# Mutating a minibinder against a *Paenibacillus* phosphatase-family enzyme

A largely helical surface that mixes nonpolar and charged groups poses a chemical problem: a binder must displace water from it while leaving each buried polar group with a partner. Here that surface belongs to a fructose-1,6-bisphosphatase/inositol monophosphatase family enzyme from *Paenibacillus rhizosphaerae*, and the binder is a 69-residue minibinder. Every structure and effect described is computed, and none is measured.

Target sequence: MAQKTKLADALLVTAPPNKGEKGPENVRLTAWSTGKLLPETTVIRMLGSVALQMAYVACGRMDAYWEHGQEVYDWMAGALLIEEAGGIATDMDGGPFTWGASGVIAGSRELCSGITGVLGY

Starting binder: MEEPIHGHKFSVARLLEIIYLIMELQSAKMAEYKYGDNPEHFDELRRDLRRRIRRLLREAADEEDFEDQ

Co-folded model of the target and the binder:
């Protein structure tokens, strides 16, 4: 994993979960959170695959991932990989990543705290 | 040498293979899990997937330690 601790230096990745009944709301949340985070970071990218982007965080190609919604099974492998690489995975409010999560933030503890803080959780 | 094994010998191609294998593990677990909407099943799947991920990472590290032409 990358050793970055400052959100201003971070390369962030995300995706809007645009499927299902909650898709339109999750797209709006992603637009909102991207707007909040973009001025505070180096770059934000959407590379397509959730698992690929989270693996890039684990290997240090990207610095942190965030996503709104309840796609916990889509995030499970990537979150575990990031944890094994020395990072953490949390809900949007910094709480534990569990069945009832309303999103995921994954990366270093410092960057995850920064993301939660910027978004106001 | 040690640096080429860990730094330069861990090629982009090998990294993509590892990412691809993790994506396949996720997809298989996703299909299995859609038949069970259960918090206890979530924790069980997470533990099983963690064991498989740790095994994959150990195997990748072992391959990285061997300098091969």

Each design adds mutations to the running best, initially the starting binder. Residues belong to the binder unless identified as the target's. The starting binder has no reliably predicted position on the target, so its contacts cannot be assigned.

## V12W+I53M

V12W puts a large aromatic ring on helix 1, and I53M puts a flexible side chain on helix 2. The pair is predicted to be neutral and is not kept. The binding mode remains unresolved.

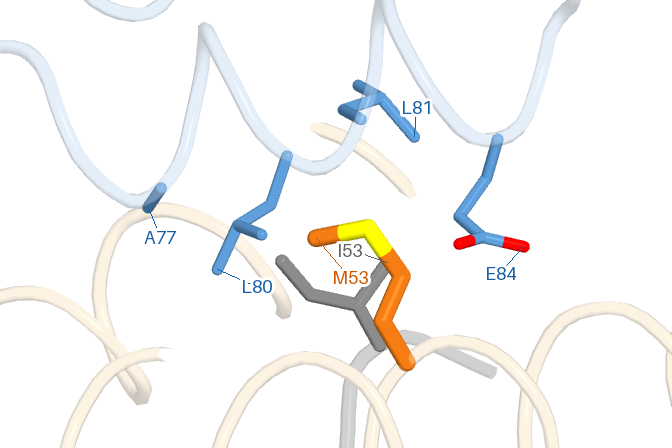
I53M is shown near target A77, L80, L81 and E84, with the old side chain gray, the new one orange and target residues blue. Each close-up shows one of several predicted models, with close polar atoms joined by dashes; the text follows the consensus of the predictions, so the two can differ.

## Q26K+R54H

Q26K adds a positive charge to helix 1, while R54H largely removes one from helix 2. Predicted affinity decreases. Without a dependable complex on either side, contacts cannot explain why.

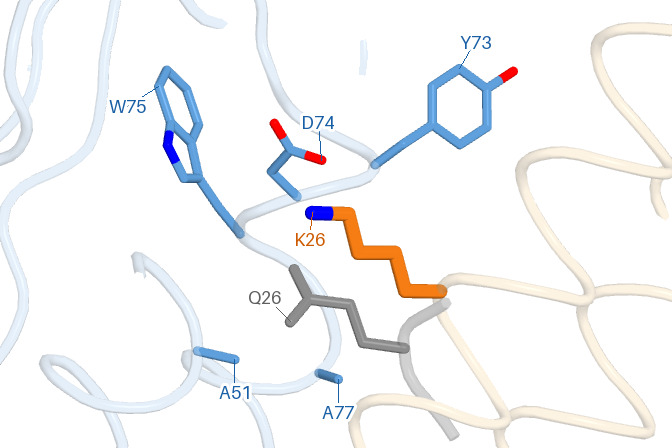
Q26K is shown with target Y73, D74, W75 and A77.

## Q26M+I53A

This design makes position 26 on helix 1 nonpolar and trims position 53 on helix 2 to a methyl group. The calculation disfavors it. Its placement is uncertain, leaving the cause open.

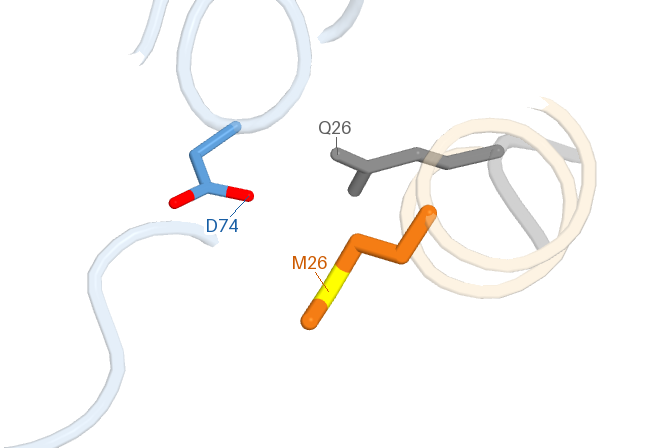
Q26M is shown near target D74, with the old binder superimposed on the new pose.

## P39G+I53Q

On helix 2, rigid P39 becomes glycine and nonpolar I53 becomes glutamine. By the model, the design is less likely to bind. Glycine could loosen the backbone, but no trustworthy complex supports that explanation.

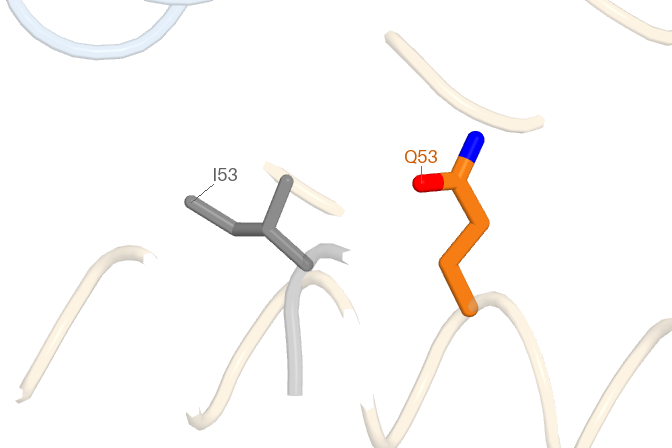
I53Q is shown with the old binder superimposed on the new pose and no target residue close enough to draw.

## L45S+I53L

L45S places a small polar group on helix 2, and I53L shifts a side-chain branch farther along that helix. The combination is predicted to be deleterious. Lost nonpolar surface may contribute, although the interface is undefined.

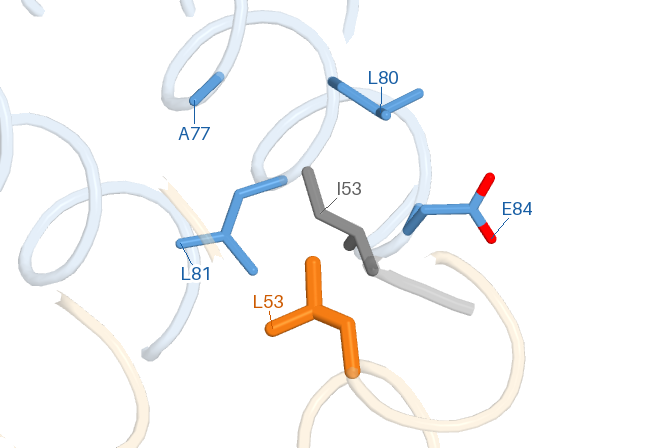
I53L is shown beside target A77, L80, L81 and E84.

## L45M+I53Y

The same helix 2 positions now receive methionine and tyrosine. Predicted affinity is essentially unchanged, and the mutations are not retained. No clear binding mode emerges.

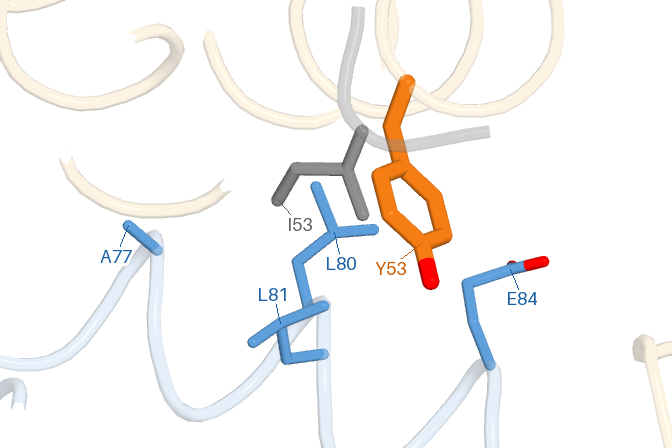
I53Y is shown beside target A77, L80, L81 and E84.

## G36P+R50Q

G36P constrains the loop between the helices, and R50Q removes a positive charge from helix 2. The pair is disfavored, so the starting binder remains the running best. No reliable contacts account for the decrease.

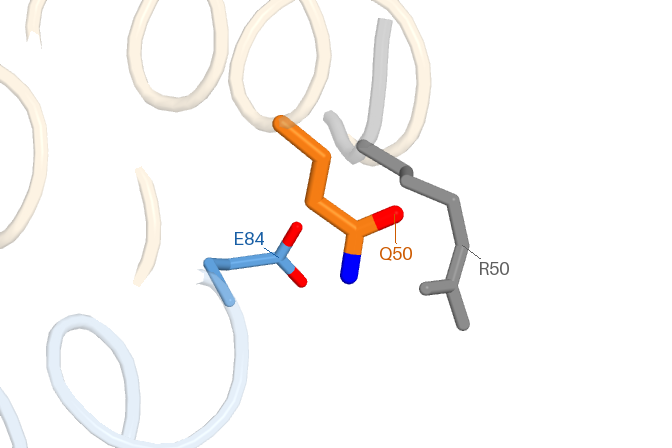
R50Q is shown near target E84, with the old binder overlaid on the new pose.

## Y20R+M23Y

Helix 1 trades a tyrosine for arginine at position 20 and a methionine for tyrosine at position 23. Predicted affinity increases, and this design becomes the running best.

The binder now has a defined position, with Y23 hydrogen-bonding to target D74 and R20 making no persistent contact. The new tyrosine may help orient the helix, though replacing Y20 could also contribute.

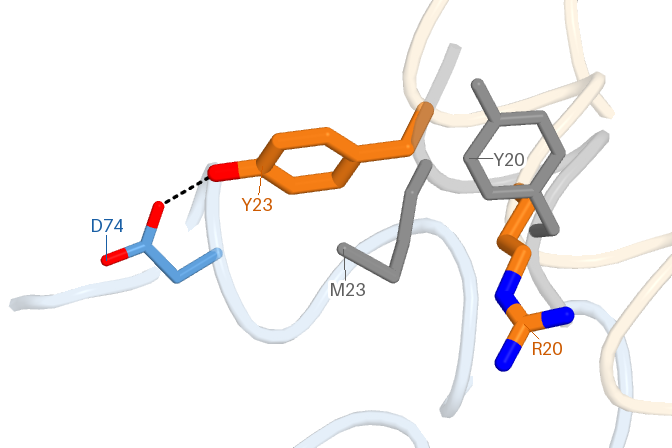
Y20R+M23Y is shown with target D74, with the old binder overlaid on the new pose.

## L15W+F42I

L15W enlarges a helix 1 residue that lies against target A58, C59 and L81. F42I removes a helix 2 ring nestled among target V72, Y73, M76, F97, T98 and W99. Predicted affinity decreases sharply, and the binder can no longer be placed reliably. Tryptophan may crowd its site, isoleucine may underfill the aromatic pocket, or both.

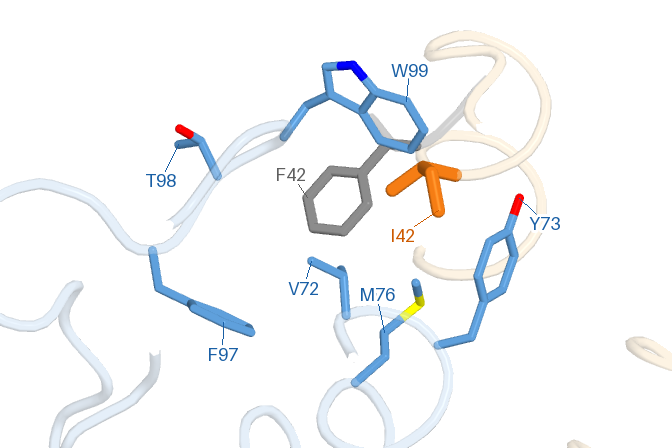
F42I is shown among target V72, Y73, M76, F97, T98 and W99.

## Q26K+R54H on the Y20R+M23Y background

In the running best, Q26 hydrogen-bonds to the backbone of target Y73, and R54 forms a salt bridge with target E84. Their replacement by lysine and histidine is strongly disfavored, and the binding mode becomes uncertain. Lysine lacks glutamine's amide, and histidine is shorter than arginine and mostly uncharged, so either interaction could suffer. The direction agrees with the result in the starting binder.

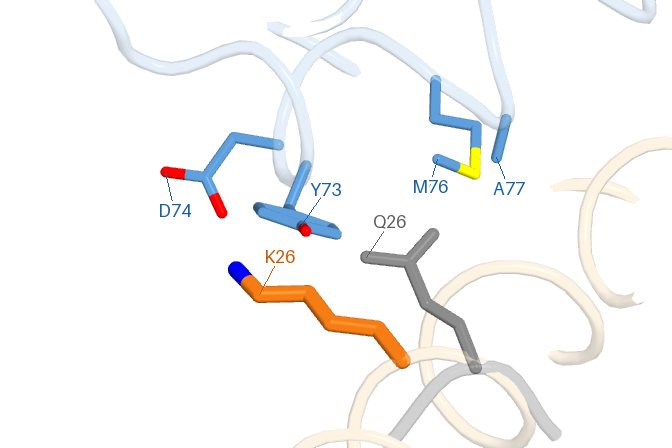
Q26K is shown near target Y73, D74, M76 and A77, with the variant superimposed on the earlier pose.

## E2A+P4N

Both mutations lie in the N-terminal loop, where E2 has no lasting target contact and P4 only grazes target E84. Predicted affinity increases greatly, and the pair joins Y20R+M23Y in the running best.

A2 only brushes target C59, and N4 has no stable partner. Elsewhere, H6 gains a hydrogen bond to target E84 and I53 meets target L81, while R50 loses its salt bridge to target E84. The benefit therefore seems indirect: removing a negative charge or a rigid proline may let the loop settle differently beside this acidic patch.

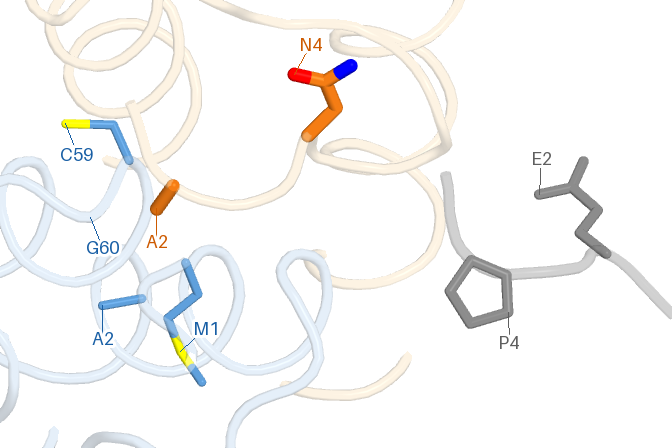
E2A+P4N is shown near target M1, A2, C59 and G60, with the old binder overlaid on the new pose.

## I19Q+I53V

I19Q makes a helix 1 contact with target A51 and L81 polar, while I53V shortens a helix 2 residue touching target L80 and L81. The calculation finds the pair neutral, and the running best stands.

Q19 keeps both neighbors, reaches target A77 and hydrogen-bonds to the backbone of target A51. V53 retains only target L80, while L16 loses target A55 and L45 loses target M76. The new hydrogen bond may offset the lost packing.

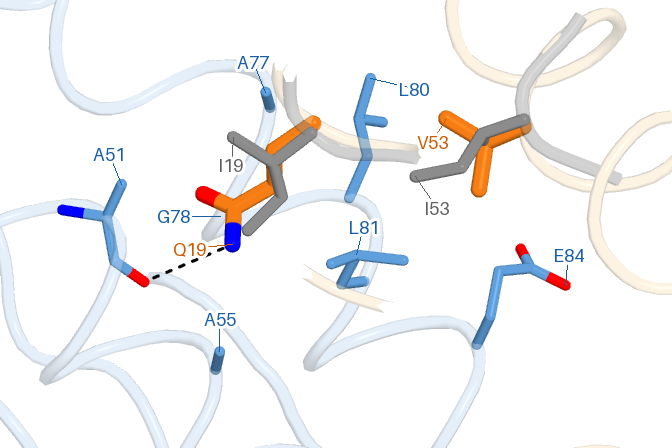
I19Q+I53V is shown with target A51, A55, A77, L80 and L81.

## N38S+R46E

N38S shortens a loop residue in marginal contact with target W99. R46E reverses the charge of a helix 2 residue that rests on target M76 and hydrogen-bonds to the backbone of target F97. By the model, this design is far less likely to bind, and its position is unresolved. Glutamate cannot donate arginine's hydrogen bond, which is a plausible cause, although N38S is not excluded.

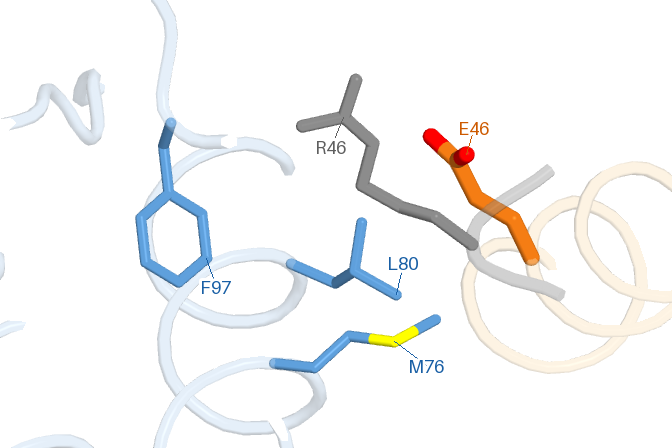
R46E is shown with target M76, L80 and F97.

## H6R+L16A

H6R alters the loop residue hydrogen-bonded to target E84, and L16A truncates a helix 1 side chain lying against target A51, L52 and A55. The pair is predicted to be strongly deleterious. Neither new residue keeps a steady contact. Alanine is probably too short for the nonpolar patch, and arginine's charge does not appear to replace histidine's fit.

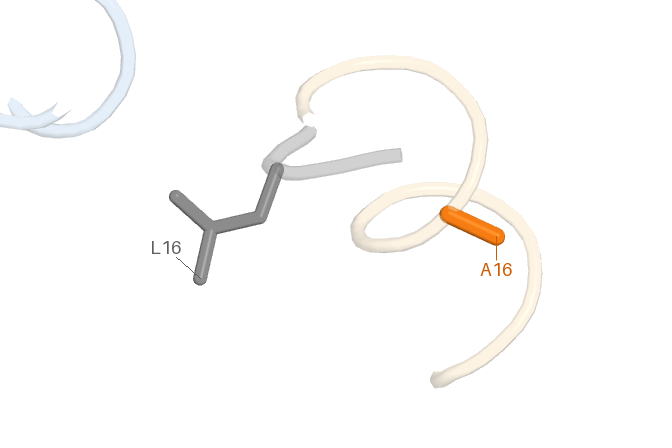
L16A is shown with the old binder superimposed on the new pose and no target residue within drawing distance.

## H6R+R46E

These mutations together replace H6, a partner of target E84, and R46, which contacts target M76 and F97. A large decrease in predicted affinity follows, with no dependable complex. Loss of both hydrogen bonds would fit the other designs carrying either mutation, but neither is tested alone.

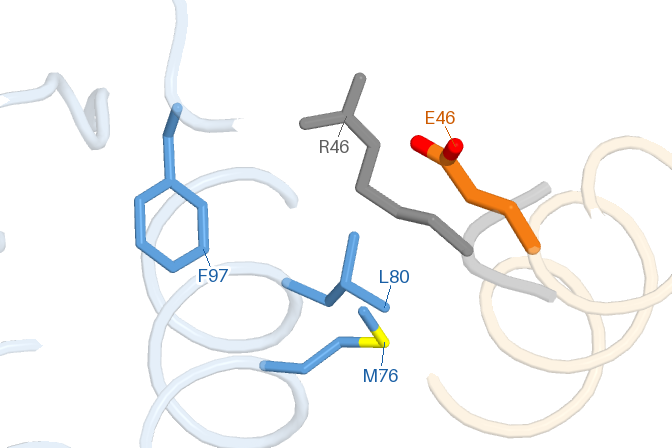
R46E is shown beside target M76, L80 and F97.

## Y23E+L45A

Y23E replaces the helix 1 ring that lies against target D74 and A77 and hydrogen-bonds to the former's backbone. L45A shortens a helix 2 contact with target Y73 and M76. The calculation strongly disfavors this design.

E23 instead touches target A51, and A45 keeps only target M76. I19, Y33 and L49 gain contacts with target A55, Y73 and A77, respectively, but I5 and H6 both lose target E84. Repulsion from target D74 and reduced nonpolar bulk may drive this rearrangement.

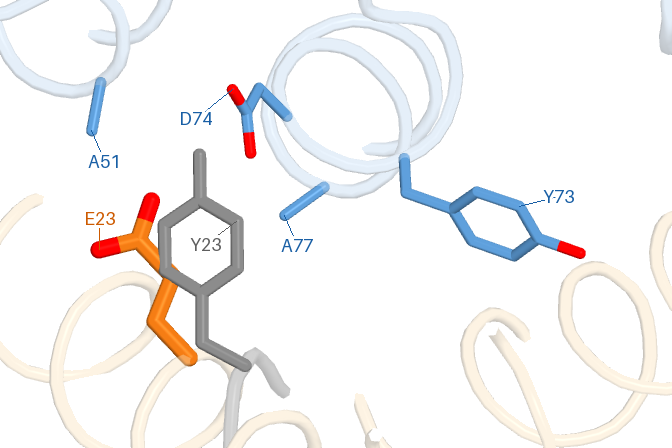
Y23E is shown with target A51, Y73, D74 and A77.

## F42L+R46Y

On helix 2, F42L removes the ring from the pocket lined by target Y73, F97 and W99, and R46Y replaces the arginine contacting target M76 and F97. Predicted affinity decreases steeply, and the binding mode is again undefined. As with F42I, an aliphatic side chain may fill the pocket poorly. Tyrosine, like glutamate, may also fail to reproduce arginine's backbone hydrogen bond.

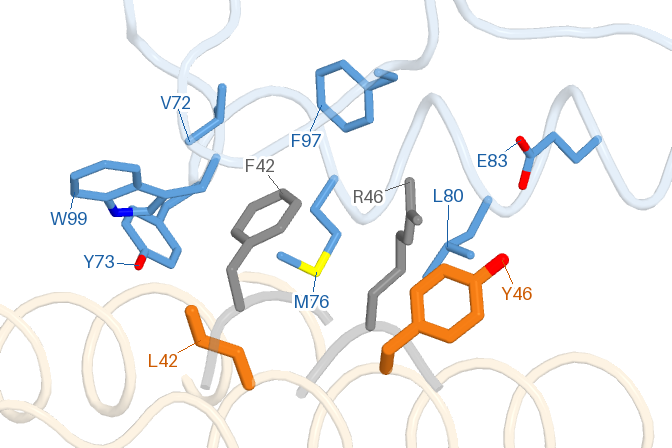
F42L+R46Y is shown near target Y73, M76, E83, F97 and W99, with the variant overlaid on the earlier pose.

## E2A+P4N+Y20R+M23Y and the target's preferences

The best design overall carries E2A+P4N+Y20R+M23Y. Its predicted affinity is far above that of the starting binder, and its interface is modelled with confidence.

Final binder: MAENIHGHKFSVARLLEIIRLIYELQSAKMAEYKYGDNPEHFDELRRDLRRRIRRLLREAADEEDFEDQ

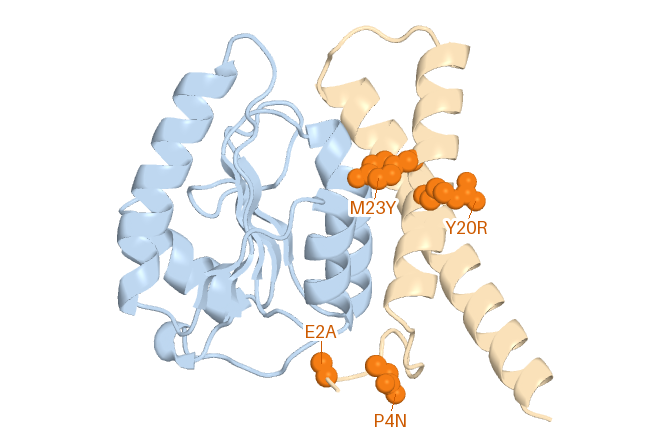
The final complex is shown with the target pale blue, the binder pale orange and side chains that differ from the start as orange spheres.

The predictions favor two helices with a broad nonpolar face. L15, L16 and I19 cover target A51, L52, A55, C59 and L81, while L45, L49, I53 and L57 extend across target M76, L80 and L81. Phenylalanine is favored at position 42, among target Y73, F97 and W99, and tyrosine at position 23, beside target D74. Positions 19 and 53 tolerate glutamine and valine together, without predicted gain.

Around that face, the favored polar residues are Q26 and R46, which hydrogen-bond to the target backbone, and H6, which pairs with target E84. R50 and R54 form salt bridges with target E83 and E84, respectively. The N-terminal loop fares better with A2 and N4 than with glutamate and proline.

The predictions disfavor designs with glutamate at 23 or 46, tyrosine at 46, an aliphatic residue at 42, small residues at 16 or 45, tryptophan at 15, arginine at 6, or Q26K+R54H. Because every mutation is tested in a pair, these preferences for single positions remain inferences.